# Reading a nanobody's interface with a phosphohydrolase

The starting design is a nanobody modelled against a mostly helical surface of a Hyphomicrobiales phosphohydrolase.

Target: MVAASAELARIEGVSGPDLLELLTAAWFHDLGYVETRDGHEAVSARLAGDVLPGFGYAPDAVARIQRLILATRMPHAPADLGAMILVDADLDTLGRADYPEWQDRLRAELAAFGQEYAPRDWYRRQHEFLSGHRYFTAAQRTRRAQGLARNRRALALLLAQPDLG

Starting nanobody: QVQLVESGGGLVQAGASLRLSCAASGSPFLRGTFVMGWYRQAPGKQRELVAAINYVVGFTNYADSVKGRFTISRDRAKNMVYLQMNSLKPEDTAVYYCNFERRIFQFVLESWGQGTQVTVSS

Predicted structure:
Amino acid sequence: MVAASAELARIEGVSGPDLLELLTAAWFHDLGYVETRDGHEAVSARLAGDVLPGFGYAPDAVARIQRLILATRMPHAPADLGAMILVDADLDTLGRADYPEWQDRLRAELAAFGQEYAPRDWYRRQHEFLSGHRYFTAAQRTRRAQGLARNRRALALLLAQPDLG
Amino acid sequence: QVQLVESGGGLVQAGASLRLSCAASGSPFLRGTFVMGWYRQAPGKQRELVAAINYVVGFTNYADSVKGRFTISRDRAKNMVYLQMNSLKPEDTAVYYCNFERRIFQFVLESWGQGTQVTVSS
Repeated sequence: MVAASAELARIEGVSGPDLLELLTAAWFHDLGYVETRDGHEAVSARLAGDVLPGFGYAPDAVARIQRLILATRMPHAPADLGAMILVDADLDTLGRADYPEWQDRLRAELAAFGQEYAPRDWYRRQHEFLSGHRYFTAAQRTRRAQGLARNRRALALLLAQPDLG
Repeated sequence: QVQLVESGGGLVQAGASLRLSCAASGSPFLRGTFVMGWYRQAPGKQRELVAAINYVVGFTNYADSVKGRFTISRDRAKNMVYLQMNSLKPEDTAVYYCNFERRIFQFVLESWGQGTQVTVSS
């Protein structure tokens, strides 16, 4: 997520203190999972508030970082460019050319953890997830929208197979 | 598959200390960040969180009932997570489980150890 956020920030012209705040939010955005699965973004924002003053962040910078972290909560409705970059970076994988291999690996890793999905159930879940996503920044639409559409179509074709289990 | 093996449980008197260890195998697939933690289940009660750690960054979270007495830590080189339990009370008596959790989109990769018994006599 941090690497994708940095690349989108570069293309969208985000630099200096705004870039630092954006990348800080990307680092903190899922730390709240140590406390809760649901609403972890609120916990991540609180952890940022607890930690960042010790690193010299001013209160208004901390507040901006906290708002960016909260914007990663689904359903996504980012209100500013920084939030749009974070949301787009969080789901960068869905529009990548290697998504088919990546999702096969994810299914295999889930199976190794005892979470097995029949192929039809798996591809239906992936198709639903990709179908519910749209990229917000012009940069990410340029980079990934065709890939997302291609990946979604490939899943639909797999689901059309009558012998898919 | 991530295998989690707990050790260090036992019978102790109130006020004593114990250190639980959790060995995780399969670490190369664990690129990126994940949460490891300790849960406990006393007889007739639901399993509850004791302590959790963000494995890469090191941020921790504790149940209120153990704050100041228990410390979670990790050794990334050995793929180990520890729970140092000080000032043990009879109400800490439970089976303690190591937990691994990683979220990838809406999916959760989760694994549990088989548990280690901790018994604190009054």

Numbering runs sequentially along each chain, without an antibody scheme. The binder's CDR3 lays Ile104, Phe105, Phe107 and Leu109 against the target's leucines and aromatic rings, while its Glu101 and Glu110 pair with target Arg37. CDR2 covers a patch around target Leu31 and Val34.

All structures and outcomes here come from comparing predicted interfaces, with nothing measured. Each mutant is made from the reference, the best design so far, and judged against it.

## 1. What do glycine 32 to glutamate and phenylalanine 105 to methionine do?

The mutant is expected to bind about as well as the reference, which stays. Binder position 32 has no lasting contact either way. Met105 keeps the ring's contacts with target Leu94, Trp102 and Phe129 but loses Leu91, so a flexible hydrophobic chain seems adequate here.

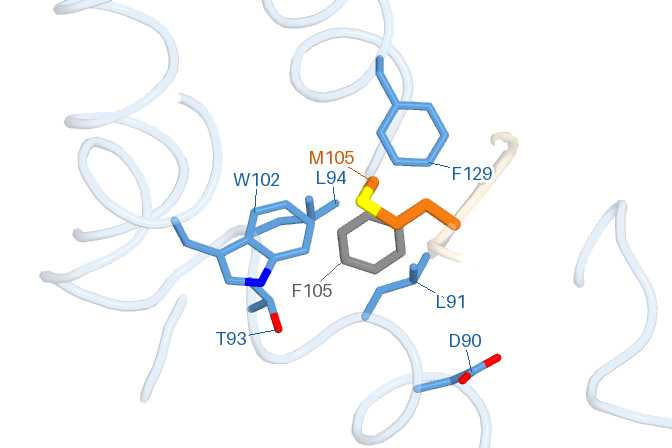
Phenylalanine 105 to methionine near target Leu91, Leu94, Trp102 and Phe129, with the old side chain gray, the new one orange and the target blue. The close-ups each come from a single predicted structure, whose polar contacts are dashed; a bond that most other predictions lack is treated as absent in the text.

## 2. How do asparagine 61 to histidine and phenylalanine 107 to arginine fare?

This pair is expected to give a weaker binder and is dropped. In the reference, Asn61 hydrogen-bonds to the backbone of target Val34, and Phe107 sits among target Leu106, Leu110, Tyr117 and Trp122. The mutant cannot be placed reliably, so its contacts are unknown, though burying a charge in that greasy pocket could be costly.

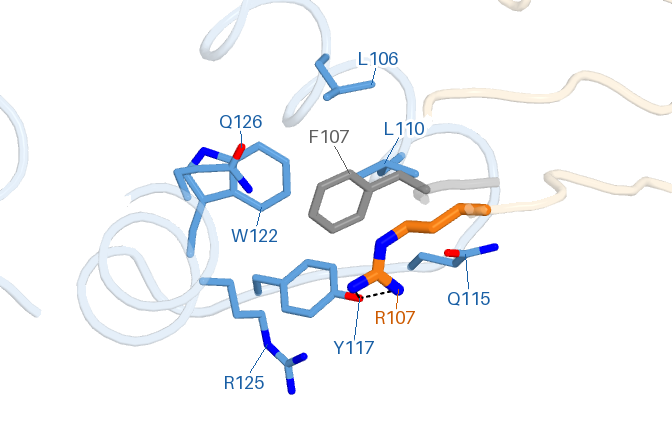
Phenylalanine 107 to arginine, with target Leu106, Leu110, Tyr117 and Trp122.

## 3. What about asparagine 61 to threonine with phenylalanine 107 to glutamine?

A weaker binder is again expected, and the reference stands. No trustworthy pose emerges. Glutamine is uncharged but still puts a polar group where a ring met the target's hydrophobic side chains. That is a plausible cause, although the change at 61 cannot be excluded.

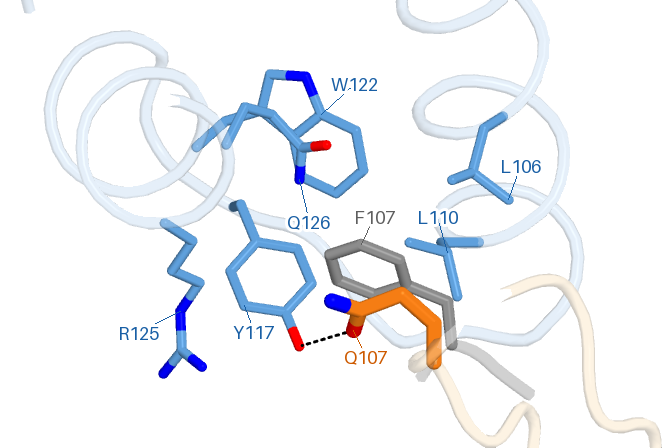
Phenylalanine 107 to glutamine, with target Leu110, Tyr117 and Trp122.

## 4. What comes of phenylalanine 29 to glycine and valine 108 to serine?

Predicted binding is essentially unchanged, so neither is kept. Binder Phe29 only grazes target Arg105 and Glu109, and glycine makes a backbone hydrogen bond to that glutamate. Ser108 trades packing against target Arg37 for a hydrogen bond to it, while retaining the backbone bond to target Gln115.

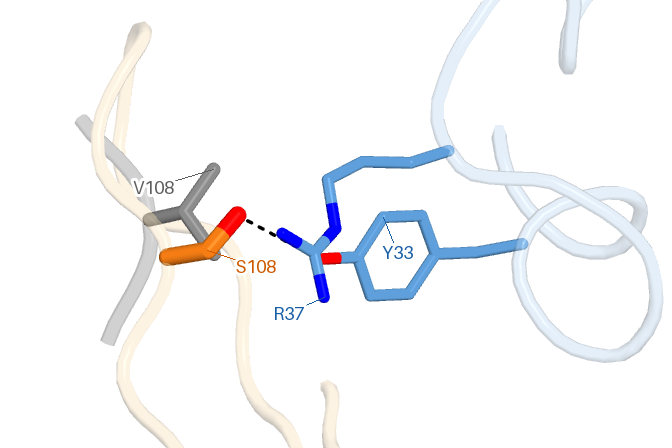
Valine 108 to serine beside target Tyr33 and Arg37.

## 5. What follows from alanine 52 to valine and asparagine 61 to leucine?

The expected strength stays about level, and the reference is retained. Val52 touches target Val34 as alanine did. Leu61 gives up the hydrogen bond to that residue's backbone and rests on target Leu47, while a few packing contacts elsewhere disappear. The bond appears dispensable, which points tentatively to position 107 in mutants 2 and 3.

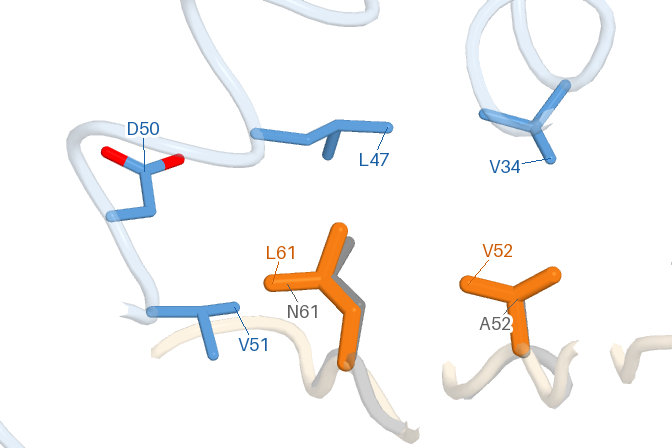
Asparagine 61 to leucine and alanine 52 to valine near target Val34 and Leu47, with the old binder overlaid on the new pose.

## 6. Where do alanine 52 to arginine and asparagine 54 to histidine lead?

The mutant is expected to be a stronger binder and becomes the reference. Arg52 reaches the backbone of target Tyr33 with a hydrogen bond, where alanine only touched Val34. His54 keeps the contact with target Leu31 and adds a hydrogen bond to Asp30. Binder Arg103 also gains a bond to the backbone of target Arg37. The added polar links probably help, but the credit cannot be divided.

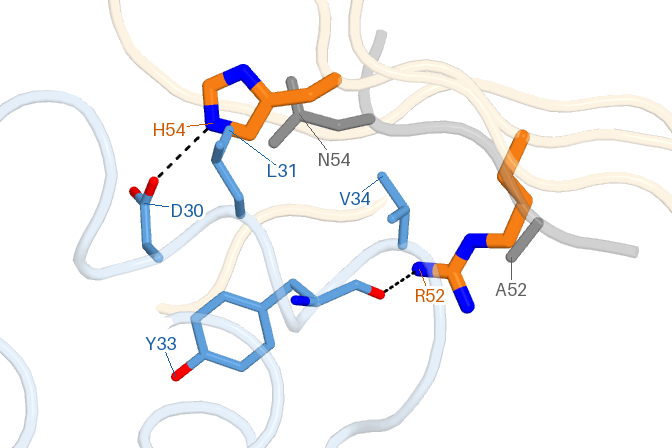
Alanine 52 to arginine and asparagine 54 to histidine, with target Asp30, Leu31, Tyr33 and Val34.

## 7. How do phenylalanine 107 to tryptophan and valine 108 to glutamate compare?

They are predicted to make little difference and are left behind. The larger ring keeps phenylalanine's partners and extends to target Arg125 and Gln126, while Glu108 adds a salt bridge to target Arg37. Losses elsewhere, including the bond from binder Ser27 to target Glu109, may offset these gains.

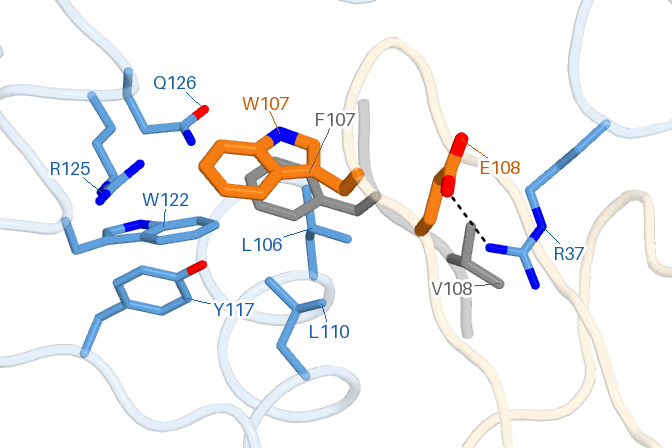
Phenylalanine 107 to tryptophan and valine 108 to glutamate, with target Arg37, Trp122, Arg125 and Gln126.

## 8. What happens with histidine 54 to tyrosine and serine 111 to methionine?

Expected binding is weaker, so the reference holds. Tyr54 loses the hydrogen bond to target Asp30, bonding to Glu35 instead and spreading over Leu31, Val34 and Leu47. Met111 touches target Phe113 as serine did. The whole pose shifts, bringing binder Arg31 near target Arg105, and that repulsion may contribute.

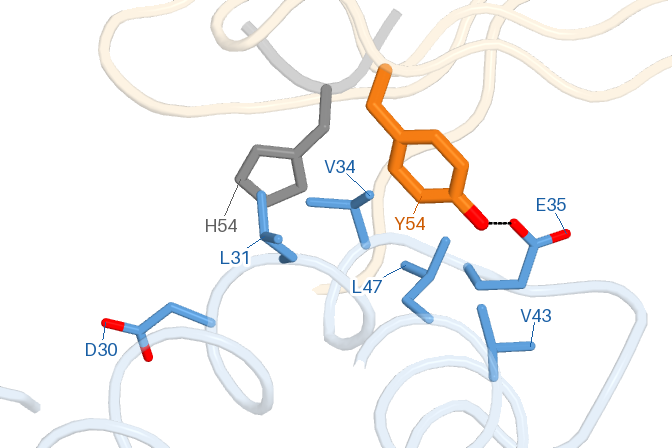
Histidine 54 to tyrosine among target Asp30, Leu31, Val34, Glu35 and Leu47.

## 9. What about arginine 103 to proline with phenylalanine 107 to tyrosine?

Together they are expected to make a stronger binder, which takes over as the reference. Tyr107 loses target Leu106 but stays against Leu110, Tyr117 and Trp122, and its hydroxyl can now hydrogen-bond to Gln126. Pro103 still rests on target Tyr33, without arginine's bond to the Arg37 backbone. Proline may stiffen the loop, but either mutation could be responsible.

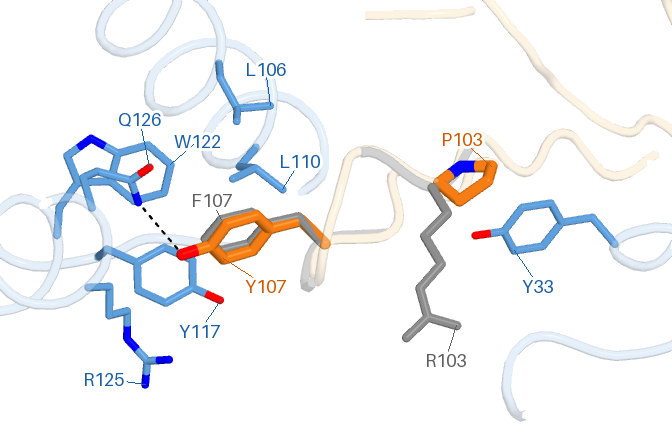
Arginine 103 to proline and phenylalanine 107 to tyrosine, with target Tyr33, Tyr117, Trp122 and Gln126.

## 10. What does threonine 33 to arginine do?

On its own, it yields what is expected to be a stronger binder, and the new reference. Threonine hydrogen-bonded to target Asp30. Arginine forms a salt bridge there, lies against target His29 and bonds to the backbone of target Trp27. Its length and positive charge seem well matched to this acidic spot.

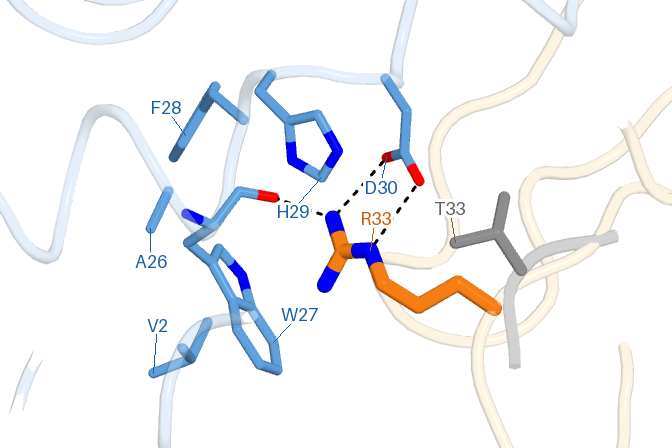
Threonine 33 to arginine beside target Trp27, His29 and Asp30.

## 11. How does valine 35 to isoleucine fare?

No real change in binding is expected, and valine stays. It touches target Tyr33 and Val34, whereas isoleucine touches only Tyr33. The extra carbon apparently finds nothing useful to fill.

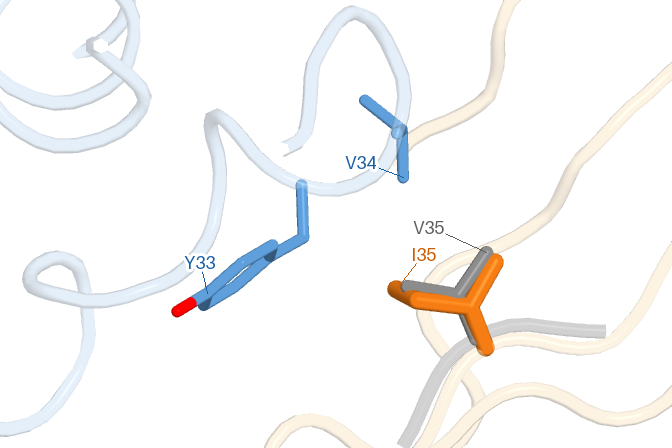
Valine 35 to isoleucine next to target Tyr33 and Val34.

## 12. What comes of proline 28 to glutamine?

The mutant is predicted to be on a par with the reference and is not adopted. Both side chains lean on target Arg105, and glutamine's amide finds no hydrogen bond to the target.

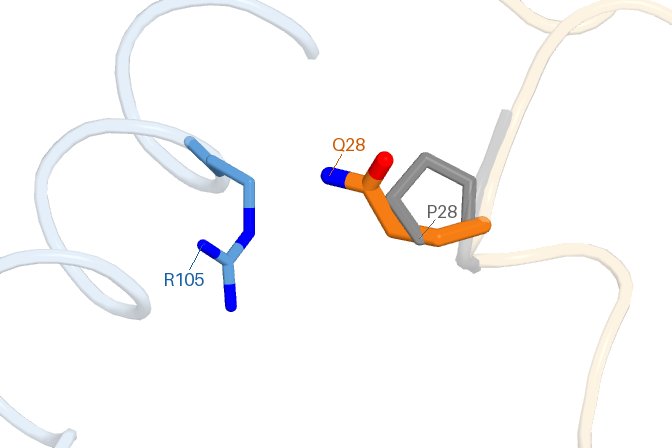
Proline 28 to glutamine next to target Arg105.

## 13. What follows from histidine 54 to asparagine and phenylalanine 105 to methionine?

Binding is expected to be much the same, so the reference remains. Asn54 leaves target Asp30 and Leu31 for Val34, and Met105 again loses target Leu91. Binder Gln1, Val2 and Ser27 lose their bonds to target Glu109, while new packing appears on target Leu31 and Phe113. With binder Arg33 engaging Asp30, histidine may be less necessary.

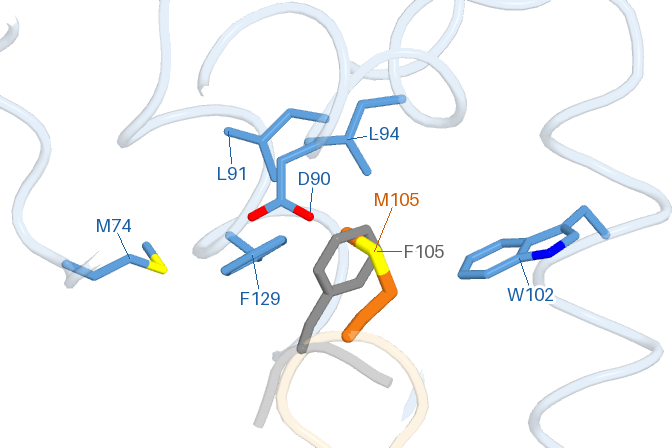
Phenylalanine 105 to methionine among target Leu91, Leu94, Trp102 and Phe129.

## 14. What happens with arginine 33 to leucine?

This is expected to be a far weaker binder, and arginine is kept. Leucine merely rests against target Asp30, losing the salt bridge, the His29 contact and the bond to Trp27's backbone. Both threonine and arginine offer that carboxylate a polar partner, so covering it with hydrocarbon is probably costly.

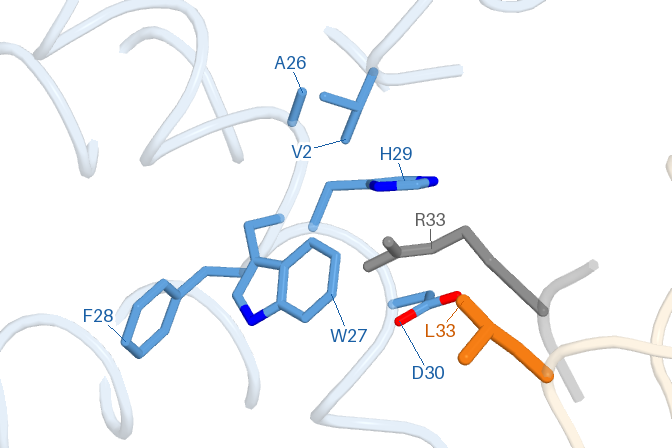
Arginine 33 to leucine beside target Trp27, His29 and Asp30.

## 15. What does valine 108 to threonine do?

Predicted strength holds steady, as does the reference. Threonine has nearly valine's shape and keeps both the packing on target Arg37 and the backbone bond to target Gln115. That bond needs no particular side chain, which may explain this position's tolerance.

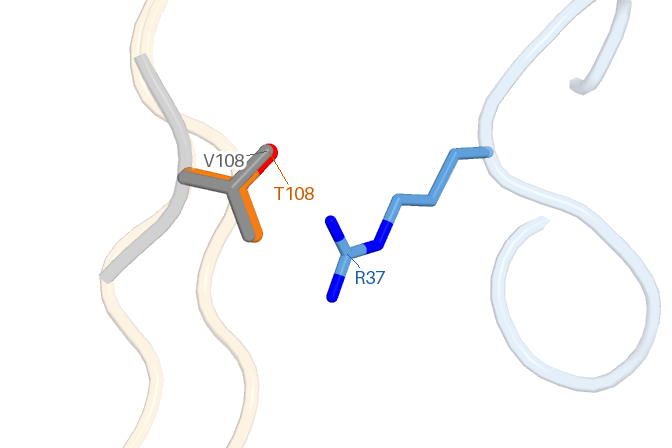
Valine 108 to threonine beside target Arg37.

## 16. How does phenylalanine 29 to leucine compare?

The mutant is expected to bind comparably and is not carried forward. Binder Phe29 by now touches target Trp102, Arg105, Leu106 and Glu109, and leucine retains only Glu109. Binder Tyr107 and Leu109 pick up packing on target Leu106 and Phe113, respectively, which may compensate.

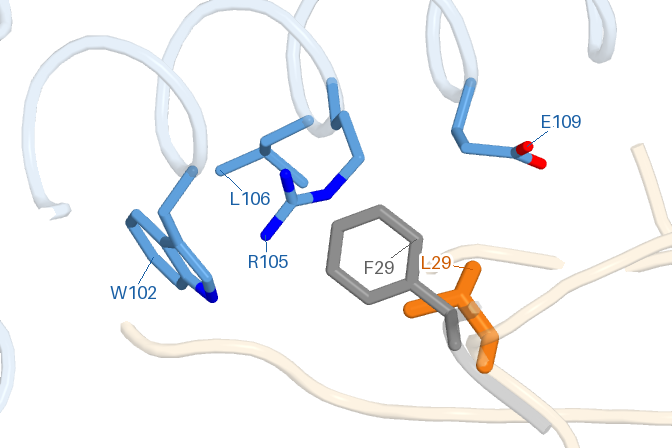
Phenylalanine 29 to leucine, with target Trp102, Arg105, Leu106 and Glu109.

## The resulting design and what the target favors

The best design is mutant 10, carrying Arg33, Arg52, His54, Pro103 and Tyr107. Its interface is confidently modelled, and it is expected to be a far stronger binder than the start.

Final nanobody: QVQLVESGGGLVQAGASLRLSCAASGSPFLRGRFVMGWYRQAPGKQRELVARIHYVVGFTNYADSVKGRFTISRDRAKNMVYLQMNSLKPEDTAVYYCNFERPIFQYVLESWGQGTQVTVSS

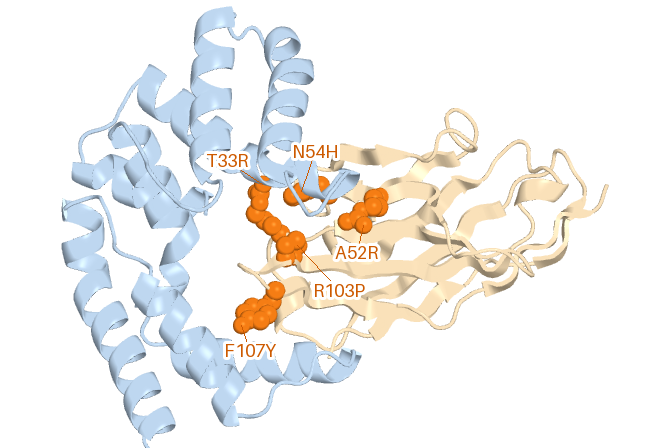
The final complex, with the target pale blue, the binder pale orange and side chains that differ from the start as orange spheres.

The predictions most clearly favor a long, positive side chain at binder position 33, facing target Asp30. Nearby, they favor Arg52 and His54 as a hydrogen-bonding pair, though asparagine at 54 is tolerated in mutant 13. In CDR3 they favor an aromatic ring at 107, best seen as tyrosine alongside Pro103, and a sizeable hydrophobic residue at 105, either phenylalanine or methionine.

Binder Phe59, Ile104 and Leu109 supply further hydrophobic packing, and Glu101 and Glu110 pair with target Arg37, though none of these is tested. Positions 28, 29, 35 and 108 accept the substitutions tried without predicted gain.

The predictions argue against leucine at 33 and, less certainly because other mutations accompany them, against arginine or glutamine at 107 and tyrosine at 54.